An antibody against a crustacean hexosyltransferase

The surface covered by this antibody centred on a helix of a crustacean hexosyltransferase, where charged side chains mixed with glutamines and aromatic rings, and extended onto neighbouring strands and loops. The binder was an Fv, the paired variable domains of a heavy and a light chain. All structures and outcomes were computed by structure prediction, not measured.

Target sequence: MEVRVLCWVMTQPKNHESKARHIKATWGRRCNILLFMSSVNDSSLPAIALPVGEGREHLWEKTREAFRYIYQRHFQDADWFFKADDDT

Starting antibody: VH: QVQLQQSGPGLVKPSQTLSLTCGISGDSVSKINVYWNWLRQSPSRGLEWLGRTLYFDSFDNDYAVSMKSRITINPDTSRNQFSLQLNSVTPEDTAVYYCARVSFSKIRGRRTRDVVWGRGTLVTVSS VL: QSVLTQPPSASGTPGQRVTISCSGSSSNIGRYFVNWYQQVPGKPPKLLIYYNNNRSSGVSDRFSGSKSGTSASLAISGLQSEDEADYYCEARDAGYGRGVFGGGTKLTVL

Predicted starting complex, target first:
Amino acid sequence: MEVRVLCWVMTQPKNHESKARHIKATWGRRCNILLFMSSVNDSSLPAIALPVGEGREHLWEKTREAFRYIYQRHFQDADWFFKADDDT
Amino acid sequence: QVQLQQSGPGLVKPSQTLSLTCGISGDSVSKINVYWNWLRQSPSRGLEWLGRTLYFDSFDNDYAVSMKSRITINPDTSRNQFSLQLNSVTPEDTAVYYCARVSFSKIRGRRTRDVVWGRGTLVTVSS
Amino acid sequence: QSVLTQPPSASGTPGQRVTISCSGSSSNIGRYFVNWYQQVPGKPPKLLIYYNNNRSSGVSDRFSGSKSGTSASLAISGLQSEDEADYYCEARDAGYGRGVFGGGTKLTVL
């Protein structure tokens, strides 16, 4: 049977139209569910506004909040959960 | 064995708030990997999921889009229960209301799902 | 927006195989797992099939689920009189949220 994959991609608002959009158009198409983790919502990606600021000093907190969001909202939607950065 | 005991009034007047409670025995409302759900069923609309609460570090609520403006689900760890409040009801909210425990785990490498239902509570909305 | 469509009724004779369809869209069945529930009159629904094709605990192997594209199917083999019930499919929908149910199919065993 098909294995369902959720891909969650760490990104930031300045990268939405460049790096995130590129991922969506390329390898992101292989994900059954593709979510971009950001600080600003963008329904077209989609990008999820997490309650953390951008920047290196917030990276660990942002990763934790992304994991919490996925666990709370999407844990029942996929078999595998793949984390990536927007420069992969 | 987990059991759910529903309670609440069976008659509510239009524009008022519908309030129901689901008591839990054999489990904790703060159990991880468990969704505590409210649903309803009527002849005209069939089965509808209303919302759920879930514990992960803290309680997180998720509601049906159609209900978001009127619904609140409140977990209560001290009484080991969770409640439904639906504001501004109309006769279209007349239904049998169910609470349900949805649990999930990974057993032998496979994801599992189990559901325990309350017995249901008929709520009639009329003047 | 999206509604899961089931035939309102289905029938069969004891021993036959019956299938119940559930038609959706790319925003629900095309993206998310399908679950199936059995409801005997006067009782709450009971989980039958979860995550497209897994049988719930205590459910006979006469019940099976499948999914293709934006449609799902529940099959009941070796039909028995106690299979007479209402059957519902359910999936998450990207727009409407979790727990979008089909309208139900009343199965009659002739």

Numbering ran sequentially along each chain, not by an antibody scheme. Each mutant was made from, and compared with, the best design so far, called the template.

The first mutant changed heavy-chain D to Y at position 60 and R to E at position 113, and the modelled interaction became far weaker. D60 had formed a salt bridge with target R73, and R113 a hydrogen bond with target Q76. No reliable pose emerged, but losing either polar link could have contributed.

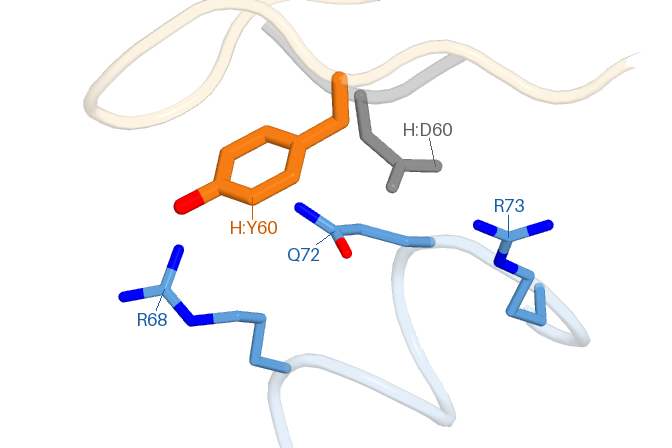
Heavy-chain D (gray) to Y (orange) at position 60, overlaid on the template pose beside target R68, Q72 and R73 (blue). These views use one predicted model apiece and draw its polar contacts as dashes; the text goes by what most predictions agree on, which may be fewer bonds.

Heavy-chain L to H at position 54, with R to K at position 111, also weakened the modelled interaction greatly. L54 had rested against target Q72, while R111 hydrogen-bonded to the backbone of target F75 and A78. Lysine keeps the charge but lacks arginine's forked set of donors, a possible cost that the uncertain pose could not confirm.

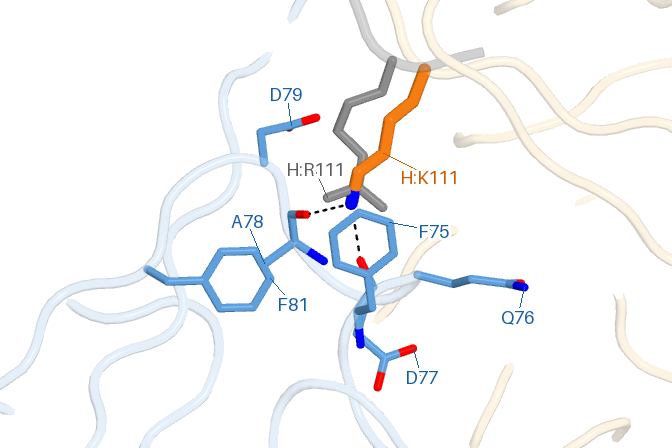
Heavy-chain R to K at position 111, near target F75, A78 and D79.

Pairing heavy-chain L to F at position 54 with light-chain G to P at position 30 left the modelled interaction about the same. Phenylalanine lay against target Q72 as leucine had, and proline, like glycine, only grazed target R4. Gains and losses elsewhere apparently balanced, and neither substitution was kept.

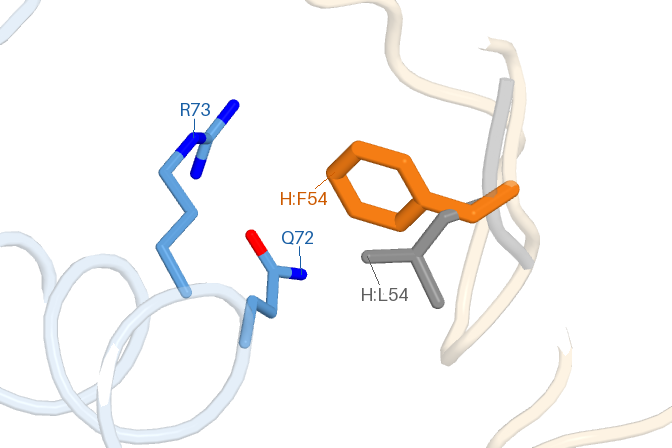
Heavy-chain L to F at position 54, overlaid in the mutant pose beside target Q72 and R73.

The modelled interaction weakened with heavy-chain D to H at position 60 and F to W at position 104. Histidine removed a negative charge facing target R73, and tryptophan enlarged a ring that had fitted against target F75 and Q76. Without a dependable pose, lost charge and added bulk both remained candidates.

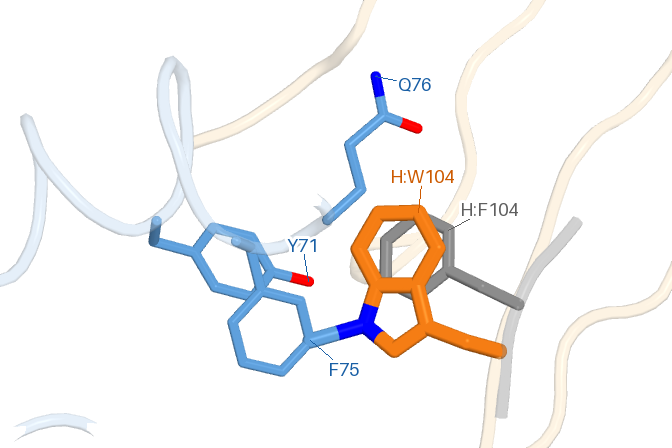
Heavy-chain F to W at position 104, near target Y71, F75 and Q76.

Heavy-chain L to A at position 54 and light-chain Y to S at position 32 made the modelled interaction much weaker. The leucine had covered target Q72, and the tyrosine target I33 and D77. The mutant could not be placed confidently, but both smaller side chains probably gave up packing surface.

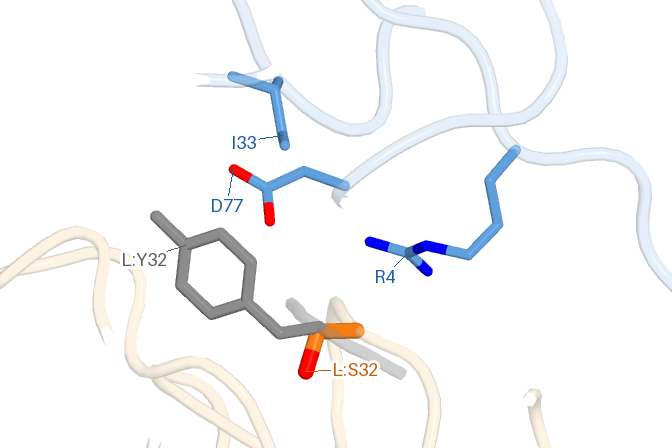
Light-chain Y to S at position 32, overlaid on the template pose beside target R4, I33 and D77.

Next came heavy-chain D to I at position 60 and light-chain R to I at position 98, giving a weaker modelled interaction. Both original residues had held target R73, D60 by its charge and R98 by its backbone. The new contacts were unresolved, though an isoleucine side chain can make neither bond.

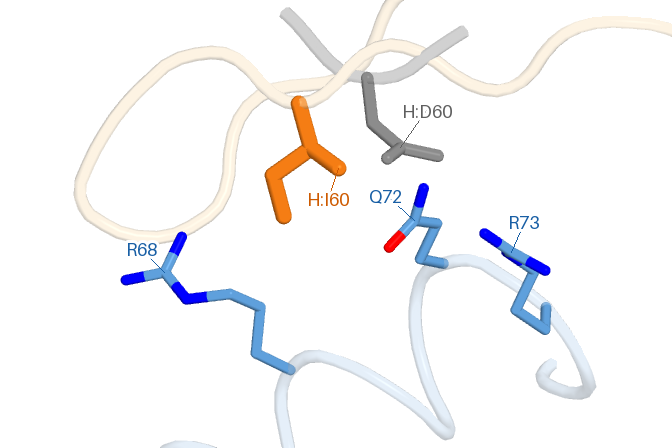
Heavy-chain D to I at position 60, near target R68, Q72 and R73.

With heavy-chain Y to T at position 35 and light-chain F to K at position 33, the modelled interaction again lost strength. Y35 had touched target Q76, while F33 spanned target R4, Q76, D77 and A78. No pose was trustworthy, but two rings were gone, and lysine may have been repelled by R4.

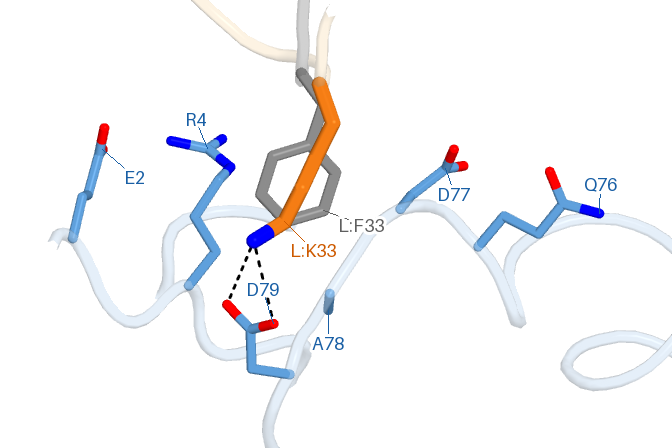
Light-chain F to K at position 33, near target R4, Q76, D77 and A78.

Heavy-chain N to H at position 33 and Y to F at position 35 made little difference to the modelled interaction. H33 kept a hydrogen bond to target Y71, using its backbone, and both new rings met target F75. Possibly offsetting this, heavy-chain D62 lost its salt bridge to target R73, and light-chain Y51 its hydrogen bond to target Q76. The template stayed.

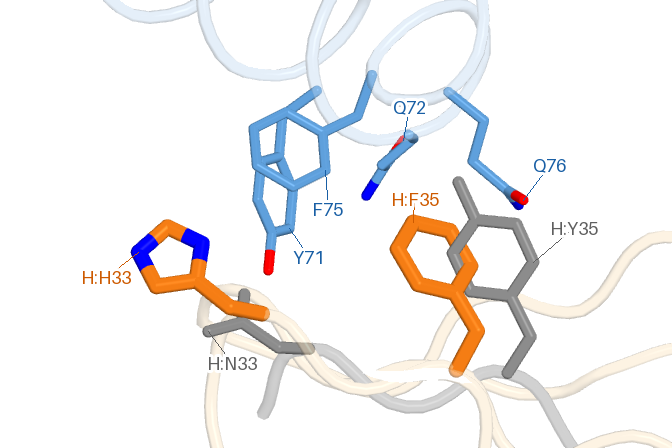
Heavy-chain N to H at position 33 and Y to F at position 35, near target Y71, F75 and Q76.

Heavy-chain N to H at position 33 and light-chain G to L at position 97 strengthened the modelled interaction. Histidine retained the hydrogen bond to target Y71 and added packing against it. Leucine, in the third light-chain binding loop, reached target P46, a nonpolar partner, where glycine had made no steady contact. The pose also shifted, bringing heavy-chain L54 against target R73. The extra packing plausibly helped, although neither substitution was tested alone. Both entered the template.

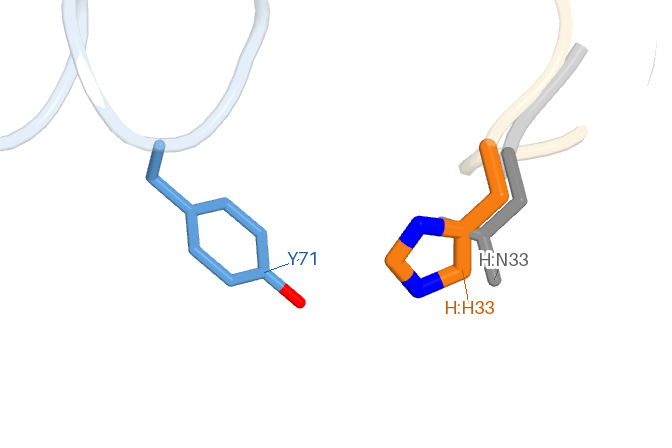
Heavy-chain N to H at position 33, overlaid in the mutant pose beside target Y71.

On this template, heavy-chain D to Y at position 60 and K to L at position 106 sharply weakened the modelled interaction. D60 had been bridging both target R68 and R73, and K106 hydrogen-bonding to the backbone of target F75 and A78. The pose was unclear, but neither replacement could supply the same bonds.

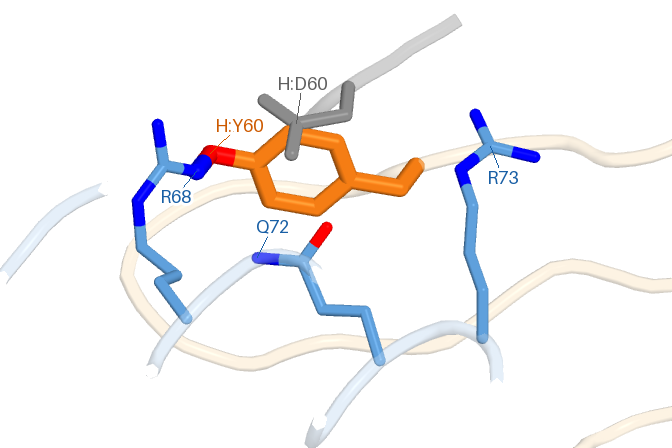
Heavy-chain D to Y at position 60, near target R68, Q72 and R73.

Heavy-chain L to P at position 54 plus light-chain F to Y at position 33 left the modelled interaction far weaker. L54 had lain across target Q72 and R73, and F33 against target R4. Proline may have distorted its loop, or the added hydroxyl may have fitted poorly; there was no convincing pose to decide.

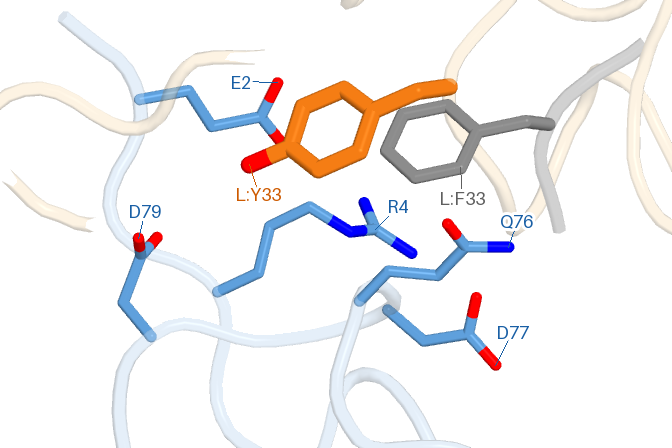
Light-chain F to Y at position 33, near target R4, Q76 and D77.

After heavy-chain L to W at position 54 and F to E at position 56, the modelled interaction was much weaker. These neighbours had together covered target Y71, Q72 and R73. The new arrangement was uncertain, but tryptophan may have crowded the helix, and glutamate would poorly mimic an aromatic ring.

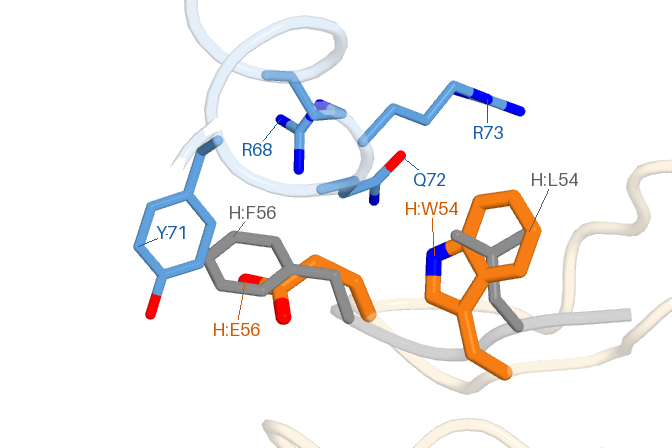
Heavy-chain L to W at position 54 and F to E at position 56, near target R68, Y71, Q72 and R73.

Changing heavy-chain R to Y at position 52 and light-chain R to G at position 92 weakened the modelled interaction severely. R52 had sat near the like charge of target R73, whereas R92 had hydrogen-bonded to that residue's backbone and to target H74, and formed a salt bridge with target D77. No firm pose was found, but losing those links may have outweighed any relief from repulsion.

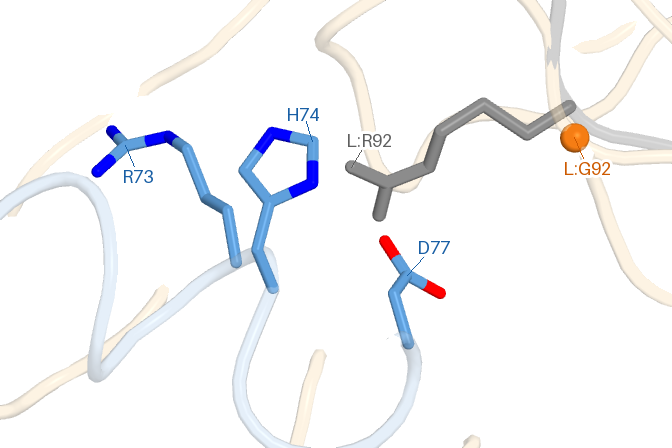
Light-chain R to G at position 92, overlaid on the template pose beside target R73, H74 and D77.

Changing light-chain R to T at position 31 and R to K at position 92 made the modelled interaction stronger. T31 preserved a backbone hydrogen bond to target R4 and added packing on target I33, while removing a positive charge that R4 may have repelled. K92 kept the links to target R73 and D77 but released target H74, which light-chain Y32 now touched. Their contributions could not be separated, and both were carried forward.

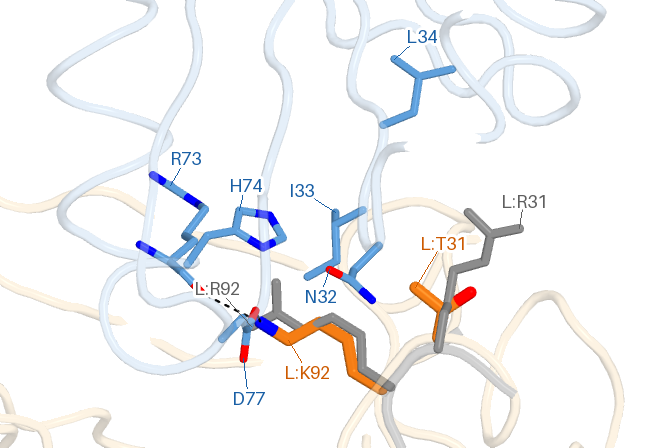
Light-chain R to T at position 31 and R to K at position 92, near target I33, R73, H74 and D77.

Light-chain F to Y at position 33 and G to A at position 95 left the modelled interaction essentially unchanged. Tyrosine stayed against target R4 but lost target D77, and alanine merely brushed target S43, where glycine had no steady partner. Neither was kept. This tolerance of tyrosine pointed to proline at heavy-chain position 54 as the earlier problem, though the templates differed.

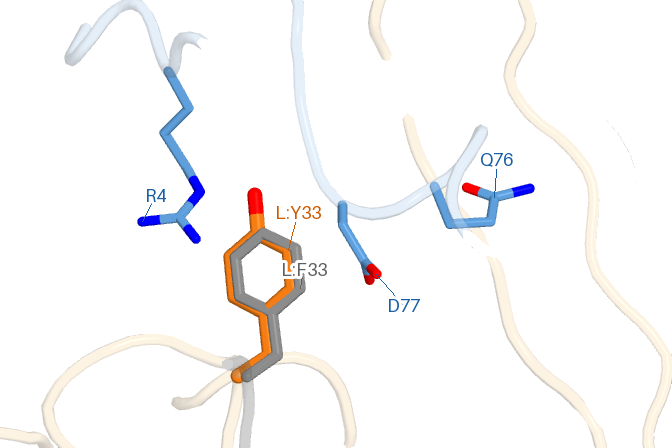
Light-chain F to Y at position 33, beside target R4, Q76 and D77.

The best design overall carried heavy-chain H33 and light-chain T31, K92 and L97. Its modelled interaction was far stronger than the starting antibody's, and its interface was predicted with moderate confidence.

Final antibody: VH: QVQLQQSGPGLVKPSQTLSLTCGISGDSVSKIHVYWNWLRQSPSRGLEWLGRTLYFDSFDNDYAVSMKSRITINPDTSRNQFSLQLNSVTPEDTAVYYCARVSFSKIRGRRTRDVVWGRGTLVTVSS VL: QSVLTQPPSASGTPGQRVTISCSGSSSNIGTYFVNWYQQVPGKPPKLLIYYNNNRSSGVSDRFSGSKSGTSASLAISGLQSEDEADYYCEAKDAGYLRGVFGGGTKLTVL

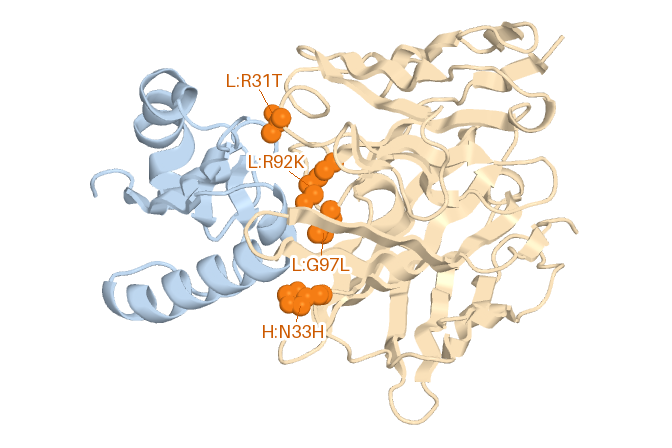
The final complex, with the target pale blue, the antibody pale orange and the substituted side chains as orange spheres.

With the caution that substitutions always came in pairs, the predictions favored matching the helix's charges: acids at heavy-chain positions 57, 60 and 62 facing target R68 and R73, and a positive side chain at light-chain position 92 facing target D77. They favored hydrogen-bond donors at heavy-chain positions 106 and 111 for the backbone around the helix end. For packing, they favored rings at heavy-chain positions 33, 56 and 104 and light-chain positions 32 and 33, leucine or phenylalanine at heavy-chain position 54, and light-chain T31 and L97 against the target's strands. They argued against removing the charge of heavy-chain D60, replacing contact rings with small or charged residues, and trading side chains that bond to the target's backbone for nonpolar ones.